Client: What is the target?

Consultant: A bacterial protein of the GIY-YIG nuclease family, or possibly one domain of it. The site spans helices, strands and neighbouring loops. Every structure and outcome here comes from prediction, with no binding measured.

Client: Here is the target sequence: MSKSTVTYLIHFERPIGNPDNPRGQAQHYIGCATGGHEGFRRRIEEHRKGAGARIMAFVTQTGISWDVVRTWEGTDFQIEKRLKAIHKAKRVCPICSQKKGDK

And the starting nanobody: EVQLVESGGGLVQAGGSLRLSCAASGFTFSRVLMTWYRQAPGKEREWVAAIDTGGDADYADSVKGRFTISRDNSKNTVYLQMNSLKPEDTAVYYCNVGPTGRRGLFREYWGQGTQVTVSS

Predicted structure:
């Protein structure tokens, strides 16, 4: 028997955080939902409505667009722990890791 | 307006193959993750596969090694190549996007679905 989790990566169109401290800015959110992909959809809708995590409510309230750019399915929180261990969401973000060929 | 149109379903013998397509419009396709789901009669909808904006894929355990999701951003199309089909794969297959915090994807969108029937 399985309790599916969905770990997901959200990319913000603009970074948020203290403009006086570039290292204190964030452009991603990593979350994990239980209840499989239906639970994931409910959690994303909560974020969109401002009823989810505080950072996501702030992003949504300020009018910053965001996309779910990756998901991983698991049976527990192992994927989320592994992703947080690399300490940089942009390393796993397809948008941020793409290199434009226009030099 | 957002539109998703699936095609490529049909009747196939067990062990056979089918390729599904989902043509998308009304949003910036290259910026979003695309997902395939399926639903058999009388059963809950089941996640099948997802492909991110960079082409990396993830699969349900029940289809790993048999199904391949891909995307062509120049054609705004996502594909599902289904090999070694089993009767258990019989379902209506849907592509899906959203919701996101982006205008134009303010809610979840589904295609009309395409029927896949695998006979033994």

Consultant: Numbering runs sequentially along each chain, without an antibody scheme. Swaps are always in the binder, and each variant is compared with the incumbent, the best design so far.

Client: What about D52→T/E108→Q, removing acids from CDR2 and CDR3?

Consultant: The starting design has no reliable placement on the target, so its residues have no known partners. This variant scores below it and is also unplaced.

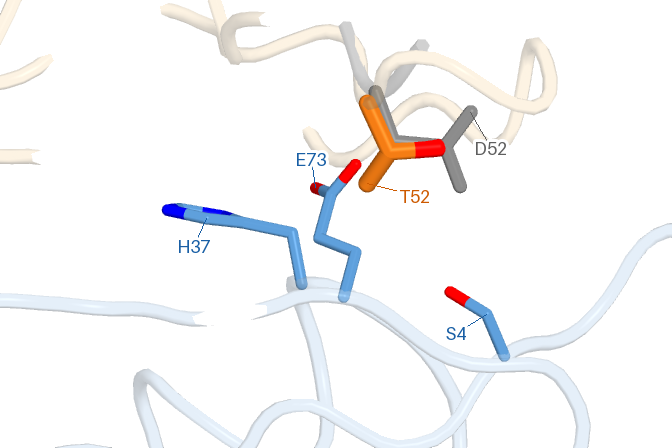
D52→T near target S4, H37 and E73, with the old binder overlaid on the new pose; old side chains are gray, new ones orange and target residues blue. Here and below, any dashes link polar atoms that lie close in one sampled model; the discussion ignores those that don't recur across predictions.

Client: And D52→K/G101→E, reversing a CDR2 charge and adding an acid to CDR3?

Consultant: It is expected to reduce affinity. The binding position remains uncertain, so contacts offer no explanation.

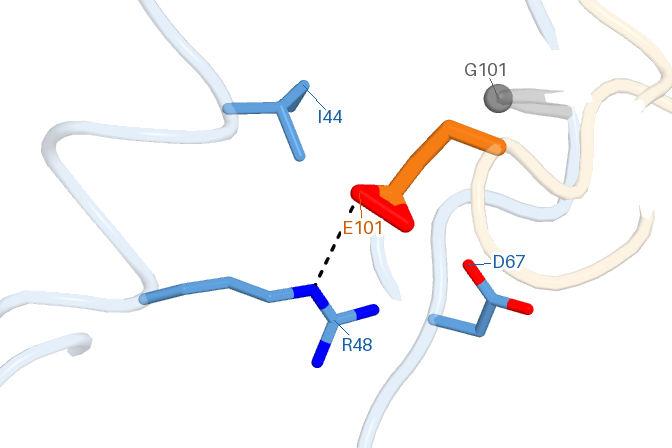
G101→E near target I44, R48 and D67, old binder overlaid.

Client: L33→I/F106→L keeps both positions hydrophobic, in CDR1 and CDR3. How does it fare?

Consultant: It comes out behind in the prediction, again without a dependable pose.

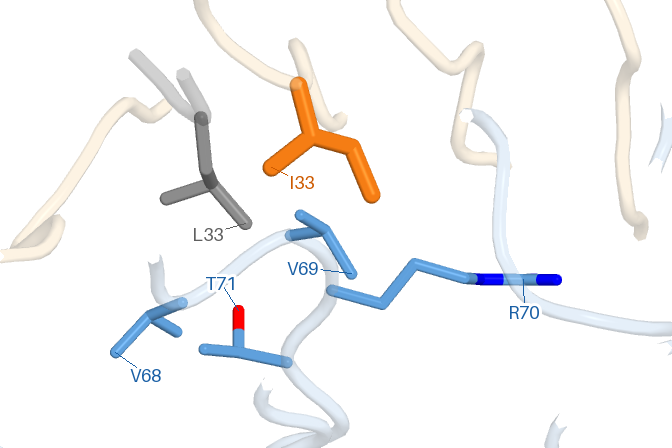
L33→I beside target V68, V69, R70 and T71.

Client: What of G101→D/F106→Y, adding an acid and a hydroxyl to CDR3?

Consultant: The pair is predicted to weaken binding. Neither new side chain has a trustworthy location.

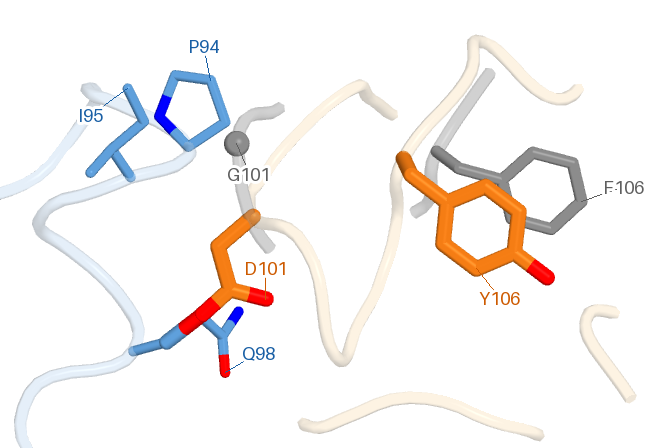
G101→D/F106→Y with target P94, I95 and Q98, old binder overlaid.

Client: R31→K/P99→V keeps a CDR1 charge and removes a CDR3 proline. What happens?

Consultant: The variant scores below the incumbent. Losing proline can loosen a loop, but the complex is too uncertain to show whether that matters.

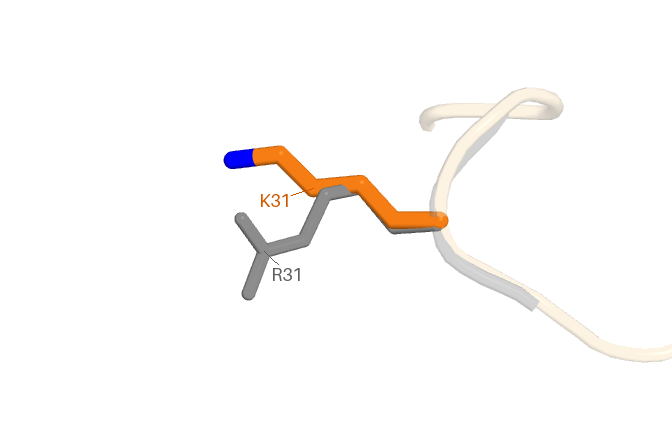
R31→K, old binder overlaid, with no target residue near enough to draw.

Client: Suppose both loops become more hydrophobic, with R31→M/T100→V?

Consultant: That is expected to be a weaker binder, and its placement is unresolved.

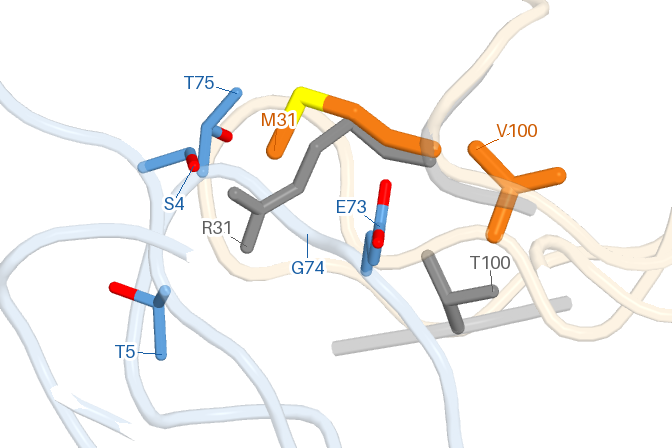
R31→M/T100→V with target S4, T5, E73, G74 and T75, old binder overlaid.

Client: And G101→D/R102→K, at adjacent CDR3 positions?

Consultant: It comes out behind in the prediction, with no clear pose. Every variant with an acid at 101 has lost, though each carries another swap.

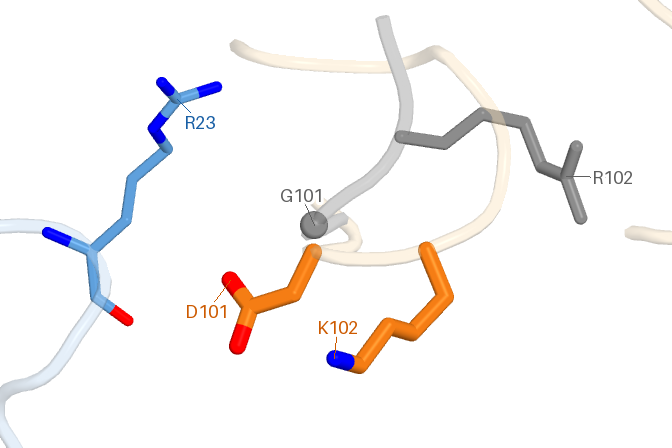
G101→D/R102→K near target R23, old binder overlaid.

Client: How about D52→V/T100→E, which takes an acid from CDR2 and puts one in CDR3?

Consultant: It is expected to reduce affinity, and no reliable contacts emerge to say why.

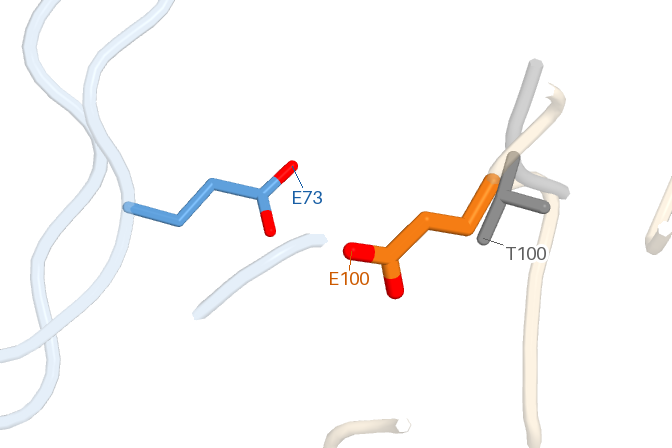
T100→E near target E73, old binder overlaid.

Client: What does D56→E/T100→K do, with a longer acid in CDR2 and a base in CDR3?

Consultant: This variant scores below the starting design, and where it sits is still in doubt.

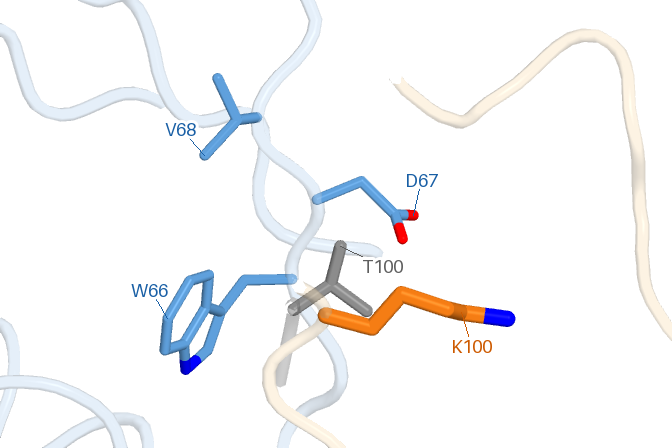
T100→K beside target W66, D67 and V68.

Client: And D56→S/D58→Q, making two CDR2 acids neutral?

Consultant: Neither aspartate has a known partner. The variant is expected to be a much stronger binder and becomes the incumbent. It has a credible pose, in which binder Q58 hydrogen-bonds to target T71 and binder S56 grazes the same residue. Target E73 lies nearby, so shedding negative charge may let CDR2 settle against this strand. The credit belongs to the pair.

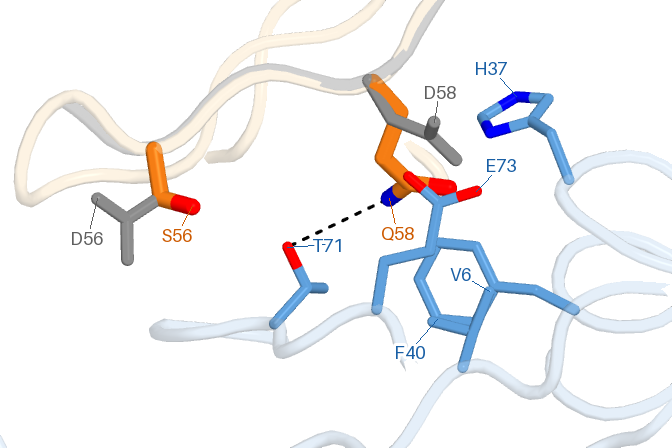
D56→S/D58→Q with target V6, H37, F40, T71 and E73, old binder overlaid.

Client: With those kept, what about G54→V/F106→Q?

Consultant: Binder G54 only brushes target V69, while binder F106 rests against target R48. The swaps are predicted to strengthen binding, and both carry forward. V54 now nestles against target R70 and P94, and Q106 has a backbone hydrogen bond with R48. Valine plausibly fills space that glycine leaves empty, though its effect is not isolated.

Elsewhere, binder K64 gains a salt bridge to target E73, and binder N96 and G98 gain hydrogen bonds to target R41. Binder P99 leaves target R41 and I44, and binder T100 loses its hydrogen bond to target D67.

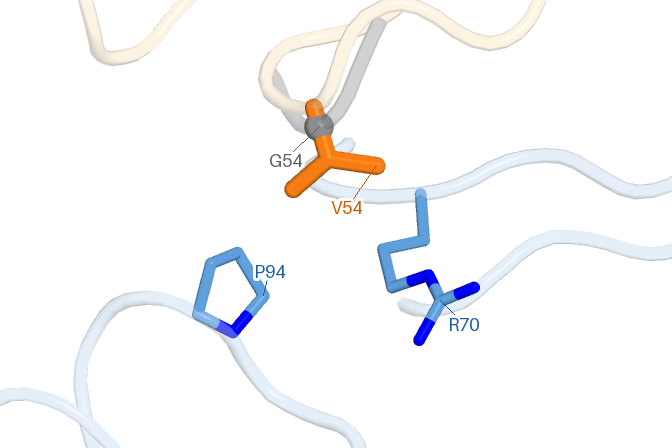
G54→V beside target R70 and P94.

Client: What follows from G98→E/E108→D in CDR3?

Consultant: Both old residues meet target R41, G98 through a backbone hydrogen bond and E108 through a salt bridge. The variant is expected to enhance affinity and takes over as incumbent. The shorter D108 keeps that bridge. E98 also pairs with R41, hydrogen-bonds to target H37 and lies against both. Glutamate's reach and charge seem well suited to this basic patch, although the swaps are not tested separately.

Binder T100 also settles against target W66, and binder R103 gains a backbone hydrogen bond with target S65. Binder Y37 loses its packing on R41, and binder N96 its hydrogen bond there.

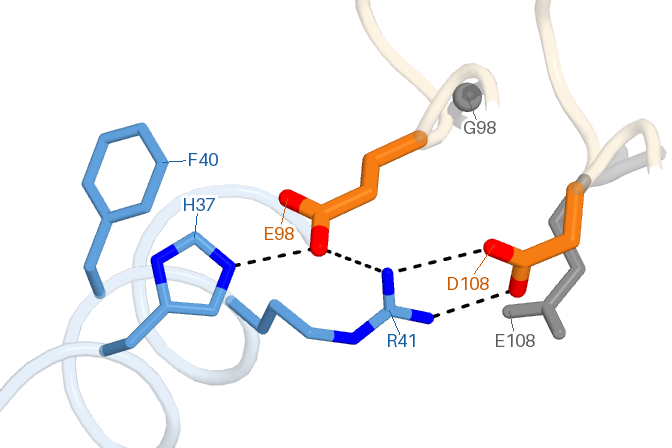
G98→E/E108→D beside target H37, F40 and R41.

Client: How does R31→F/Q58→D compare?

Consultant: Binder R31 leans on target I95, and binder Q58 now lies against target E73. The variant comes out far behind in the prediction. F31 still touches I95, but D58 puts a negative charge beside E73. The salt bridges from binder K64 to E73 and binder R102 to target E13 disappear. New contacts, binder L33 with target V68 and a salt bridge from binder D52 to target R70, do not compensate. Repulsion at 58 is a likely cause, consistent with the earlier gain when that acid is removed, but F31 may contribute.

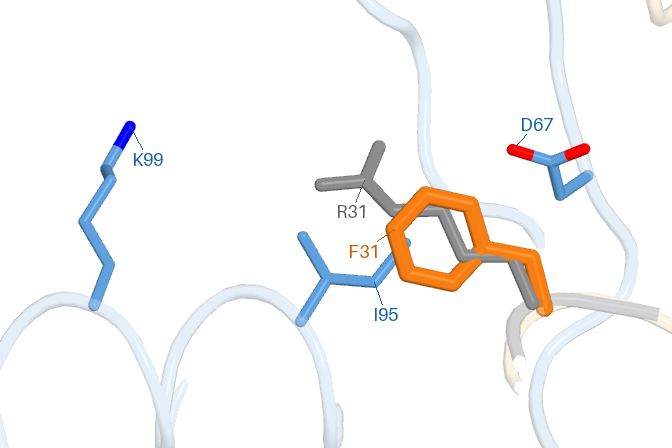
R31→F with target D67, I95 and K99.

Client: And larger side chains, with V54→M/T100→W?

Consultant: Binder V54 sits against target R70 and P94, and binder T100 against target W66. This is predicted to weaken binding greatly. M54 keeps the same partners, while W100 meets target D67 and V68 instead. Binder E98 loses its packing against target H37, and binder R102 its salt bridge to target E13. The bulky ring may displace CDR3, although methionine cannot be cleared.

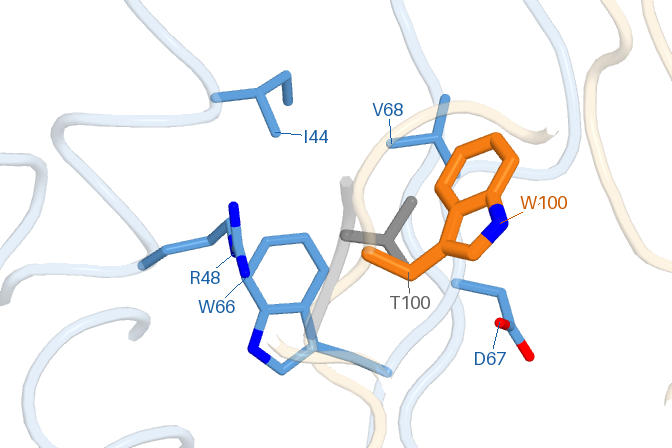
T100→W among target I44, R48, W66, D67 and V68.

Client: What about S56→D/E98→G, restoring two starting residues?

Consultant: Binder S56 lightly touches target T71, and binder E98 engages target H37 and R41. The variant scores below the incumbent. G98 has only a backbone hydrogen bond with R41. Binder D56 and D52 form salt bridges to target R70, but packing is lost between binder Q58, P99 and T100 and target E73, R48 and W66, respectively. Losing the glutamate probably costs more than the new bridges return, though D56 may itself be unhelpful.

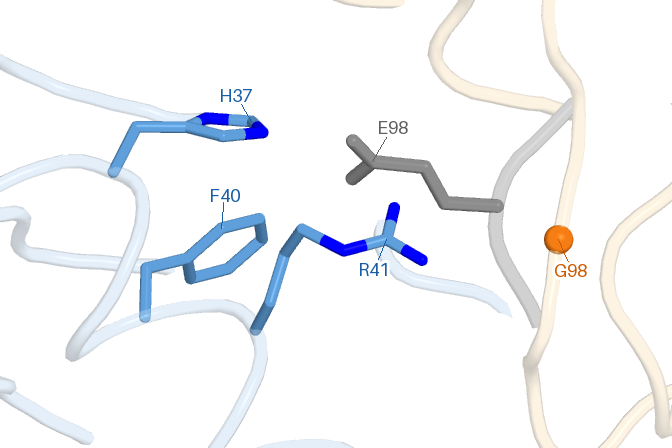
E98→G beside target H37, F40 and R41.

Client: And E98→T/T100→W?

Consultant: Again, binder E98 holds target H37 and R41, and binder T100 touches target W66. The result is expected to be a far weaker binder. T98 hydrogen-bonds to R41 but has no salt bridge or H37 contact. W100 spreads across target F40, I44, W66 and V68, and binder Y37 regains its packing on R41. However, binder R102 loses its backbone pairing with W66, and binder Q58 leaves target E73.

Both tryptophan variants lose heavily and disturb R102, suggesting that extra hydrophobic contact here comes at the cost of the loop's fit. Neither tests tryptophan alone.

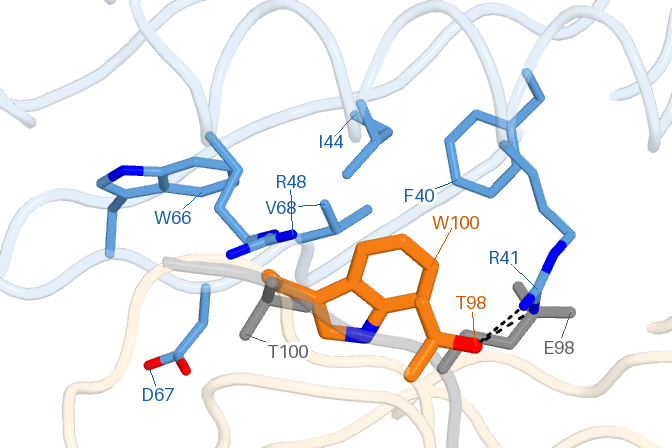
E98→T/T100→W with target F40, R41, I44, R48, W66, D67 and V68.

Client: Which design is best overall?

Consultant: The one carrying G54→V/D56→S/D58→Q/G98→E/F106→Q/E108→D. It scores far above the start and has a confidently predicted interface. Its sequence is: EVQLVESGGGLVQAGGSLRLSCAASGFTFSRVLMTWYRQAPGKEREWVAAIDTVGSAQYADSVKGRFTISRDNSKNTVYLQMNSLKPEDTAVYYCNVEPTGRRGLQRDYWGQGTQVTVSS

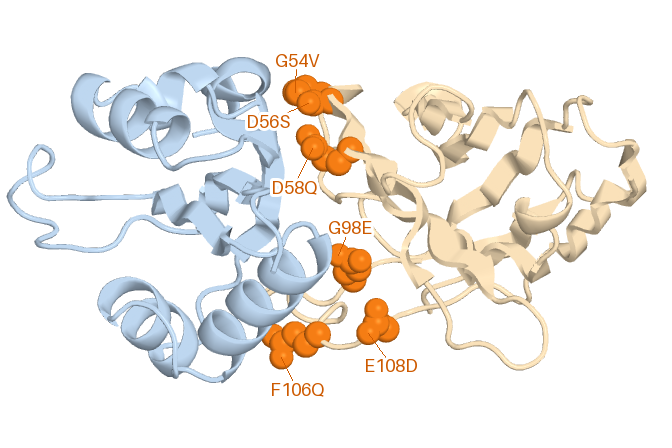
The final complex, target pale blue and binder pale orange, with side chains that differ from the start as orange spheres.

Client: What does this target want from a binder?

Consultant: The predictions favor acids facing target R41: glutamate at binder 98, which also reaches target H37, and aspartate at 108. The target's acids call for bases, with binder R102 meeting E13 and D67, and binder K64 meeting E73.

Backbone hydrogen bonds hold the target's strand, from binder G101 and R102 to W66 and from binder T53 to V69. Around them, the favored design has a compact hydrophobic valine at 54 against target R70 and P94, a modest threonine at 100, and neutral polar residues at 56, 58 and 106. Binder D52, which contacts target R70 and T71, is replaced only in losing variants.

The predictions argue against an acid at 58, tryptophan at 100 and giving up the glutamate at 98. Since all swaps come in pairs, each of these single-position preferences remains an inference.